# Fitting a helical minibinder to a DHH family phosphoesterase

A largely helical protein surface poses a chemical problem: its exposed nonpolar side chains need cover, while the hydroxyls and carboxylates among them need water or a polar partner. Here that surface belongs to a DHH family phosphoesterase from Tetragenococcus muriaticus, and the binder is a 64-residue miniprotein that meets it with two helices.

Target sequence: MRYLLSSDLDSYLQMSELVARSEYVTKNIVVAVASQNEIYDNITASKAADTLLSMNDIEAAFVITKQREQEISINARSTGNINVQRIMEKLGGGGHFSNAATQIKDKSVENVRKMLINELKQLNEKE

Starting binder: QSRAERLRLQARTLYLEFRQFVDEVRRNEEDDGDDDGDYEEYYEAAIHFFKLFVKLAIRALRAA

In silico complex, binder last:
């Protein structure tokens, strides 16, 4: 298989698109929702979450992408003040305190966004 | 125009320039095959575009 420089550069364009699609859910949490029509690899989605987390006031970032047909992924990162592992576990995934993920079958990116927002609202209401 | 709108327009302009750059790299790969000349400079340019885009997008998000 031939290595192409343009393929590596496309990853930067995809990360740029994910950043542009980001929105605050609360003052310190952002969520980015990719187009349903594009497939992302896990590395690109994870790097987008890391990029969002580099913002001074962001404590957690969630990136929602389709990475396989009929499966939506959430890549979650935090600065260590928000337990993203518990949030991902409530959606059927897991990981570590500041680095977690979930995969949800047979849902659209918009459905998964609504599921995530609902979990984040419940966390905020307990606080 | 609001500050957030101005920043979003700047970010979109930069994104389109970035996409044109990547398309130019792709066309050169198709015409000349595996040319290895200035790959490091191409990566440096892409990283520069990306970092500048992120800065603008974050400022727009904060201004909204």
């Amino acid at each position: 298989m031939r290595y192409l420089l343009s393929s590596d550069l496309d990853s930067y364009l995809q990360m740029s698109e994910l950043v542009a699609r980001s929105e605050y859910v609360t003052k310190n949490i952002v969520v980015a929702v990719a187009s349903q029509n594009e497939i992302y690899d896990n590395i690109t989605a994870s790097k987008a979450a890391d990029t969002l987390l580099s913002m001074n006031d962001i404590e957690a970032a969630f990136v929602i992408t389709k990475q396989r047909e009929q499966e939506i992924s959430i890549n979650a990162r935090s600065t260590g003040n928000i337990n993203v592992q518990r949030i991902m576990e409530k959606l059927g995934g897991g990981g570590h305190f500041s680095n977690a993920a979930t995969q949800i079958k047979d849902k659209s990116v918009e459905n998964v966004r609504k599921m995530l927002i609902n979990e984040l609202k419940q966390l905020n209401e307990k606080e | 125009q609001s500050r957030a709108e101005r920043l979003r327009l700047q970010a979109r302009t930069l994104y389109l320039e970035f996409r044109q750059f990547v398309d130019e790299v792709r066309r050169n790969e198709e015409d000349d095959g595996d040319d290895d000349g200035d790959y490091e400079e191409y990566y440096e340019a892409a990283i520069h575009f990306f970092k500048l885009f992120v800065k603008l997008a974050i400022r727009a998000l904060r201004a909204a």

All structures and binding outcomes described here come from computation, and none has been measured. Each design is built from, and compared with, the best design so far. Substitutions always refer to the binder.

## Y15W, V22A, F53L and L61Y

This set is predicted to destabilize the complex greatly. Beforehand, binder Y15 hydrogen-bonds to target E17, V22 covers target L9 and L13, F53 lies on target S16 and A20, and L61 meets target Y24. The variant cannot be placed reliably, so its contacts are unknown and no single substitution can be blamed.

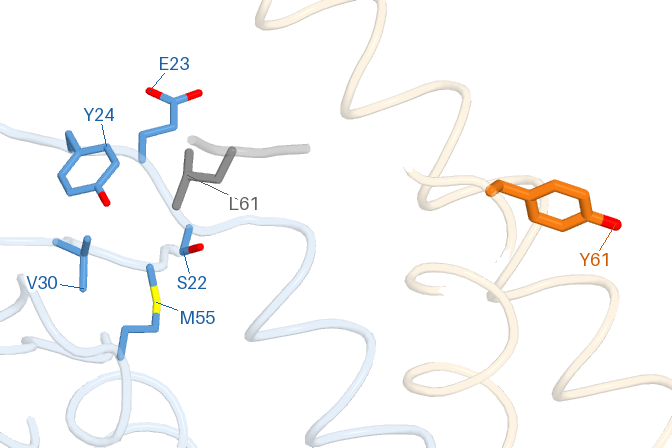
L61Y near target Y24 and M55, overlaid on the earlier pose, with the old side chain gray, the new one orange and target residues blue. Here and below, any dashes link polar atoms that lie close in one sampled model; the description keeps to bonds found in a majority of the models.

## E29L, D34E and F53M

A large loss of stability is predicted, again without a dependable binding geometry. Leucine cannot make the hydrogen bonds that binder E29 forms with the target's S6 side chain and L5 and S6 backbone. Methionine also replaces a rigid contacting ring with a flexible chain, while binder loop residue D34 has no lasting contact to lose.

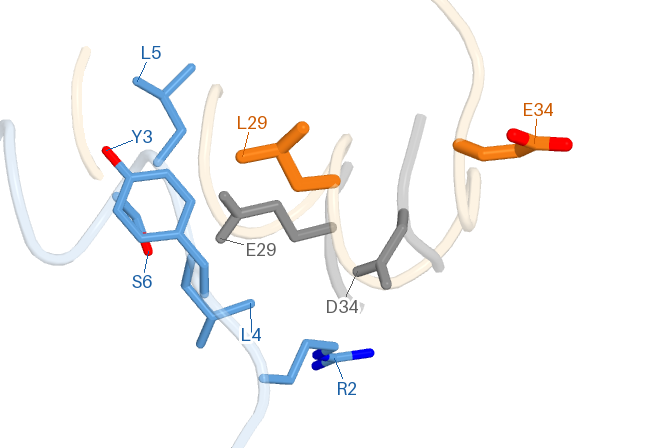
E29L and D34E, overlaid on the earlier pose near target R2, L5 and S6.

## Y15F, Y43M and I47H

Together these are predicted to stabilize the complex, and they are carried forward. Binder F15 keeps the tyrosine's packing without its hydrogen bond to target E17. On the second helix, M43 extends to target Y12, H47 hydrogen-bonds to that same residue, and Y39 takes over from Y43 in bonding to target D8. A better fit around Y12 may help, though the effects cannot be separated.

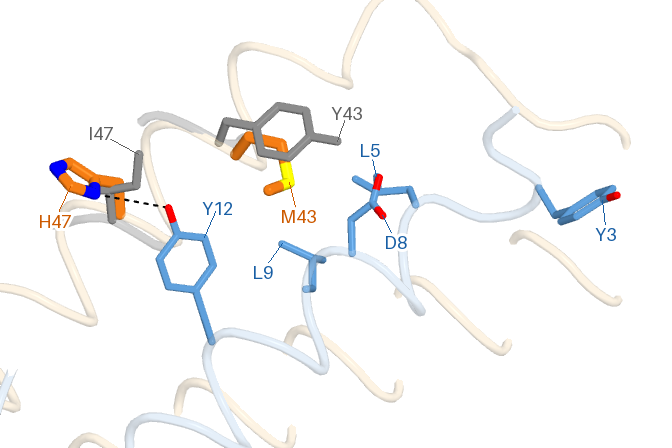
Y43M and I47H beside target D8, L9 and Y12.

## D34L, A46G and F50N

The prediction is strong destabilization, with no trustworthy placement. Binder F50 normally spans target Y12, M15, S16 and T51, and A46 touches target Y12. A small amide offers less nonpolar cover and glycine tends to loosen helices, so either could contribute.

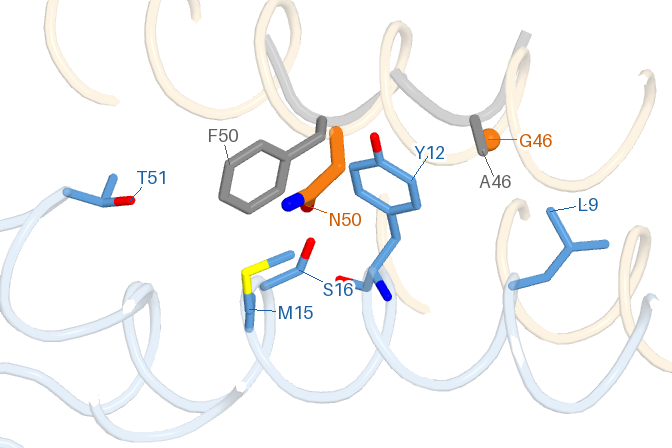
F50N and A46G, overlaid on the earlier pose near target Y12, M15 and T51.

## E29L

Alone, this substitution is predicted to destabilize the complex. Binder L29 rests against target R2 and L5 and makes a backbone hydrogen bond to R2, but the glutamate's bonds to target L5 and S6 disappear. A carboxylate suits exposed backbone amides near the start of a helix, and in this pose the new contacts apparently do not compensate.

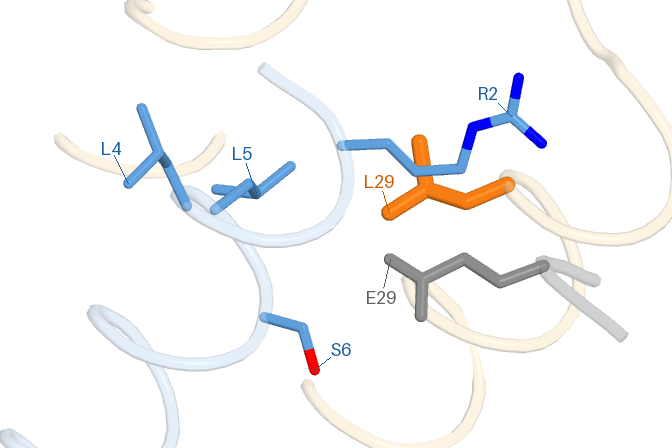
E29L beside target R2, L5 and S6.

## E29L, Y42E, F50Y and R62G

This combination is also predicted to destabilize the complex. Binder Y50 gains a hydrogen bond to target T51 but leaves S16, and E42 still touches target L5. Meanwhile, L29 gives up the glutamate's hydrogen bonds and G62 loses the salt bridge to target D57. Those losses could mask a benefit elsewhere.

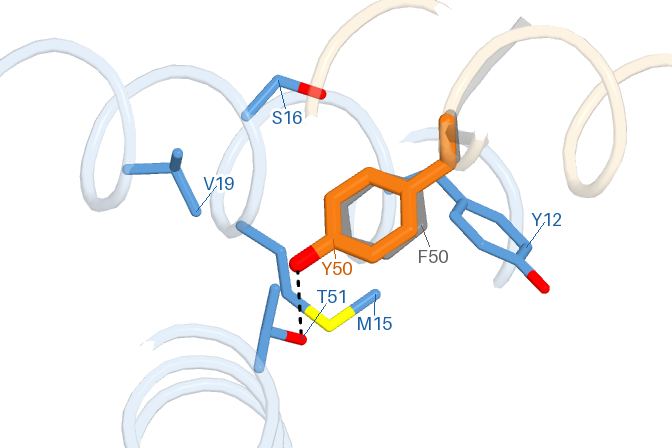
F50Y among target Y12, M15, S16 and T51.

## F50Q

This single change is predicted to destabilize the complex severely. Binder Q50 still reaches target Y12 and M15 but loses S16 and T51. The patch seems to need a broad ring, which a narrow, polar side chain cannot imitate.

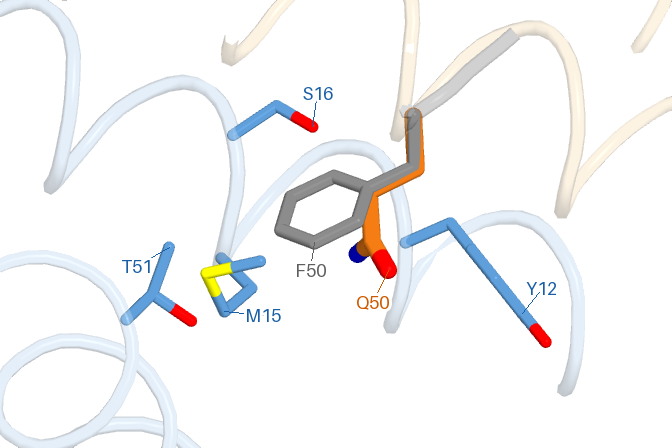
F50Q facing target Y12, M15, S16 and T51.

## F50Y

Tyrosine is predicted to stabilize the complex and joins the best design so far. Its ring retains contact with target Y12, M15, S16 and T51, while its hydroxyl hydrogen-bonds to T51. Binder V54 also picks up target V19. The benefit plausibly comes from keeping aromatic coverage, with the added bond or nearby repacking helping in this setting.

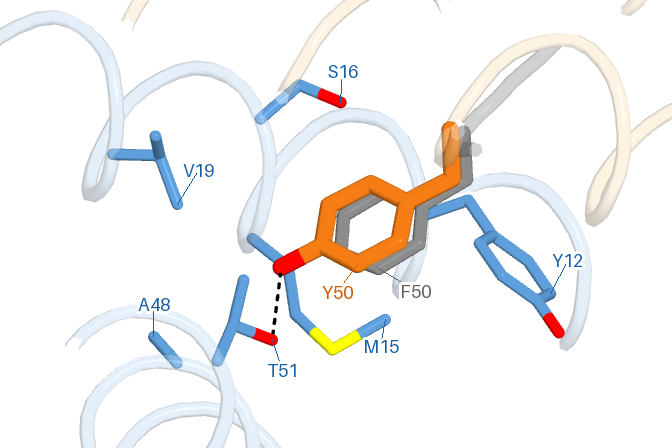
F50Y with target Y12, M15, V19 and T51.

## D34S

Predicted stability is essentially unchanged, so D34 stays. Serine turns the binder loop's glancing approach to target R2 into a contact, but this peripheral spot seems to matter little.

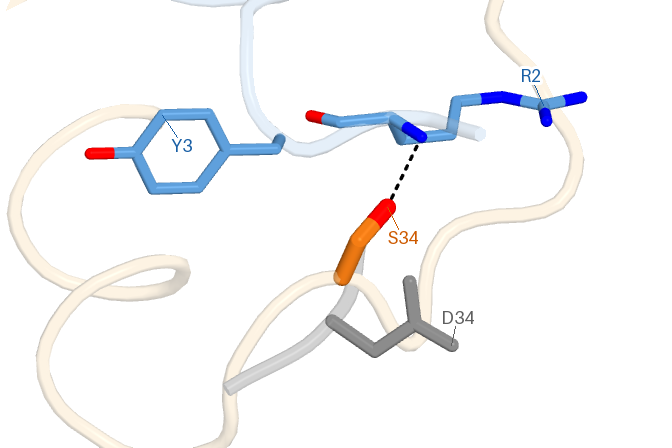
D34S near target R2 and Y3.

## E29I, Y50V, F53Y and L61A

These are predicted to destabilize the complex markedly. Binder V50 loses target S16 and T51, echoing the glutamine variant, and I29 lacks the glutamate's hydrogen bonds. Binder Y53 and A61 keep their partners. The missing ring is a likely contributor, though it is not isolated here.

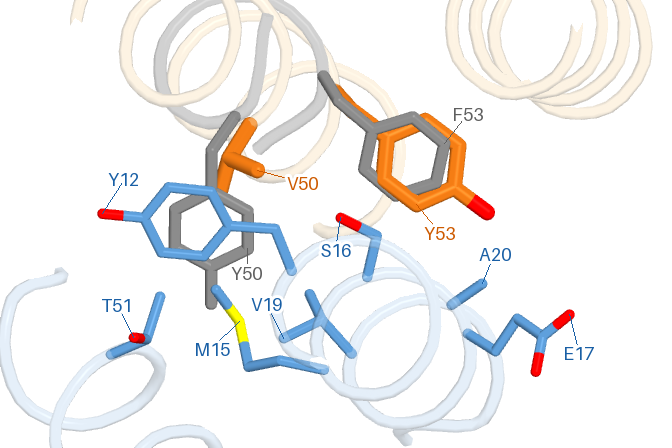
Y50V and F53Y facing target Y12, S16, A20 and T51.

## V22P, V25I, V54A and L61I

Predicted stability falls sharply, and the binder's position becomes uncertain. All four original residues touch the target: V22 and V25 around its L9, V54 at its V19 and T51, and L61 at its Y24. Proline is a natural suspect because it interrupts backbone hydrogen bonding within the first helix.

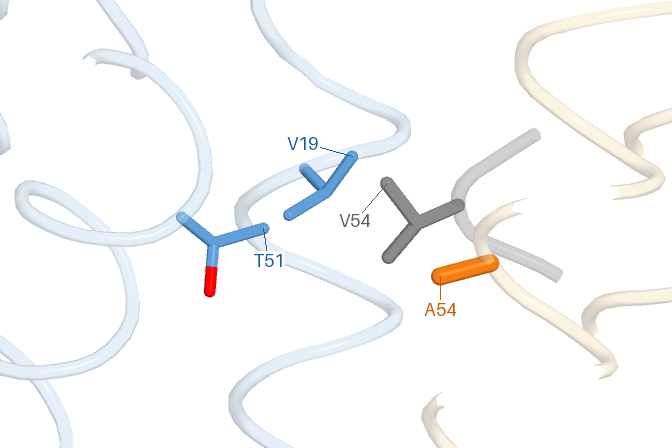
V54A, overlaid on the earlier pose near target V19 and T51.

## E29L, A46V, K51M and K55R

This group is predicted to stabilize the complex and is kept. On the second helix, V46 maintains contact with target Y12, while M51 and R55 replace idle lysines and reach target T51 and M55, respectively. The pose shifts: binder F15 and F18 leave target L13 and gain A20 and S16, and binder R26 hydrogen-bonds to target S6.

Binder L29 now only grazes target L5. Since E29L is unfavorable alone in an earlier background, its companions may offset its cost, or the new pose may make it tolerable.

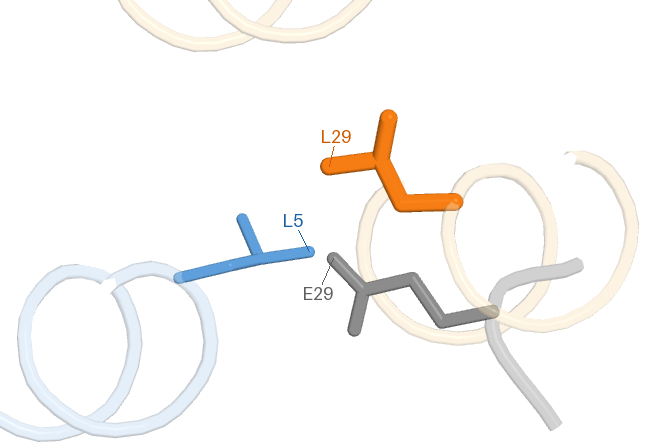
E29L near target L5, with the old binder overlaid on the new pose.

## R26F, Y39V, F53V and L61Y

Severe destabilization is predicted, and no reliable arrangement emerges. Phenylalanine cannot reproduce binder R26's salt bridge to target D10 or its hydrogen bond to S6, and valine cannot replace Y39's bond to target D8. Binder position 53 also loses its ring, so several explanations compete.

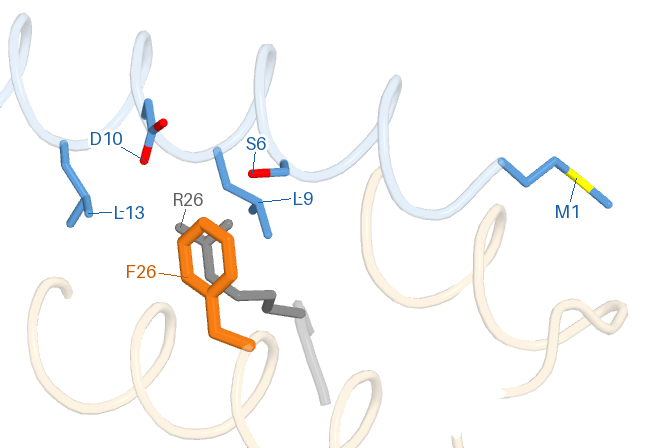
R26F near target S6, L9 and D10.

## V22W, L29I, H47I and L61N

These too are predicted to destabilize the complex heavily, leaving the pose unresolved. Tryptophan may crowd target L9 and L13, isoleucine cannot make binder H47's hydrogen bond to target Y12, and asparagine offers target Y24 less nonpolar surface. None of these effects is tested separately.

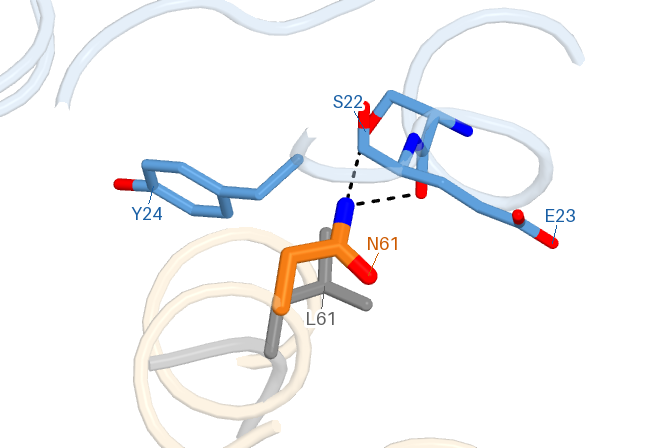
L61N near target S22 and Y24.

## T13S, D23E and V54A

The predicted effect is about neutral, and the substitutions are not retained. Binder S13 stays clear of the target, and E23 just brushes target L13. Binder A54 keeps target V19 but loses T51 and M55, while binder I58 gains target L52. Position 54 appears to tolerate a smaller side chain here.

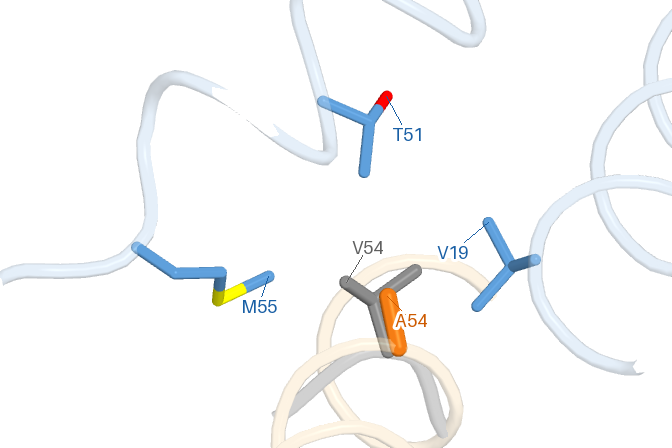
V54A facing target V19, T51 and M55.

## R19K, D38L and I58L

This trio is predicted to destabilize the complex. Binder K19 still touches target L13 but lacks the arginine's hydrogen bonds to the L13 backbone and S16. Binder L58 keeps target M55 and trades target I58 for L52, while L38 makes no sustained contact. The loss of arginine's branched hydrogen-bonding group is one possible cause.

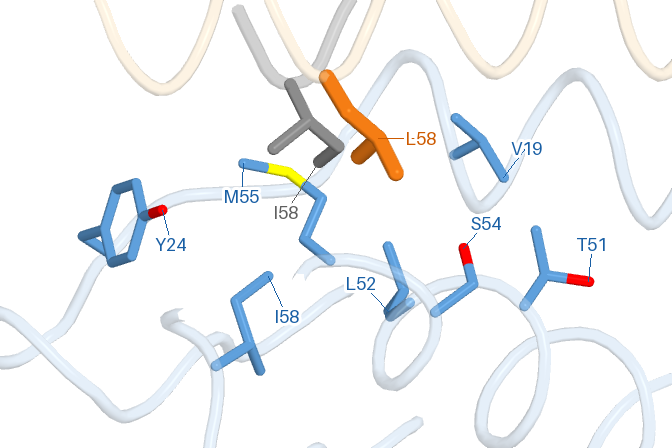
I58L among target L52, M55 and I58.

## Y50F

Removing the hydroxyl leaves predicted stability about the same, and Y50 stays. Binder F50 loses the hydrogen bond to target T51 and contact with V19, yet still covers Y12, M15, S16 and T51. The ring therefore seems to be the main requirement, with the hydroxyl's value depending on its surroundings.

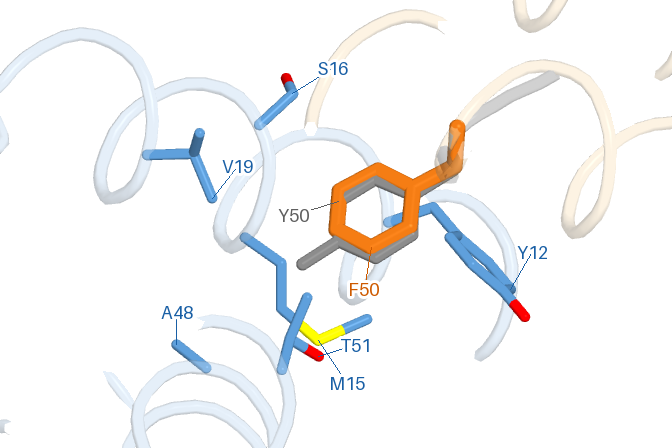
Y50F beside target Y12, V19 and T51.

## L29E, F53M and R62V

A large destabilization is predicted. Binder E29 touches target L5 without recovering its former hydrogen bonds. Binder M53 keeps target S16 but loses V19 and A20, and V62 gives up both the salt bridge to target D57 and a hydrogen bond to Y24. Either loss could matter.

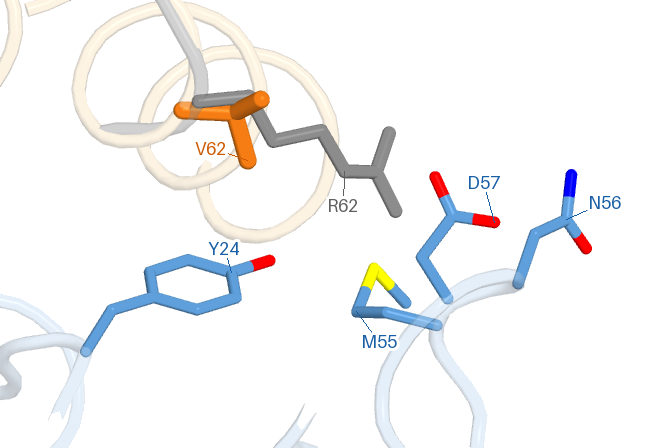
R62V near target Y24 and D57.

## The resulting binder

The best design overall carries Y15F, E29L, Y43M, A46V, I47H, F50Y, K51M and K55R. It is predicted to form a much more stable complex than the starting binder, with a confidently modelled interface.

Final binder: QSRAERLRLQARTLFLEFRQFVDEVRRNLEDDGDDDGDYEEYMEAVHHFYMLFVRLAIRALRAA

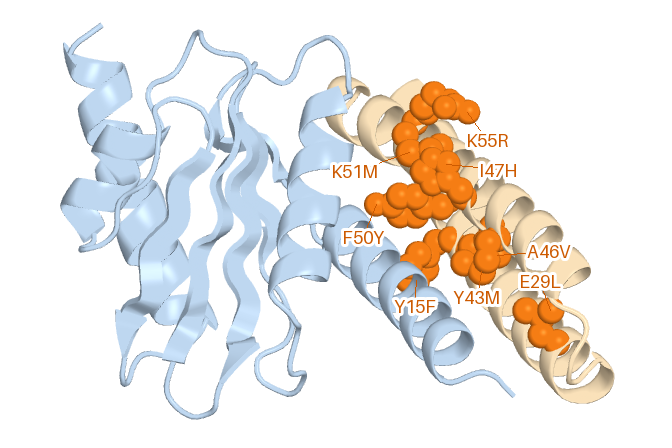
The final complex, with the target pale blue, the binder pale orange and side chains that differ from the start as orange spheres.

## What this target wants from a binder

The predictions most clearly favor an aromatic ring at binder position 50, spanning target Y12, M15, S16 and T51. Tyrosine and phenylalanine both serve, whereas every design with a smaller or nonaromatic residue there fares much worse.

Around that ring, they favor nonpolar cover: binder F15, F18, V22, V25, M43, V46 and F53 along the target helix bearing L9, Y12 and A20, with M51, I58 and L61 extending toward target T51, M55 and Y24. The polar partners are binder R19 for target S16, R26 for S6 and D10, Y39 for D8, H47 for Y12, and R62 for Y24 and D57. Support for these positions comes from modelled contacts and grouped substitutions, so their individual importance is less certain.

The predictions argue against removing the ring at binder position 53, stripping away those polar partners, or putting proline or glycine into the contacting helices, though always in combination with other changes. Binder positions 13, 23, 34 and 54 appear to accept modest changes, while the best choice at position 29 seems to depend on the pose.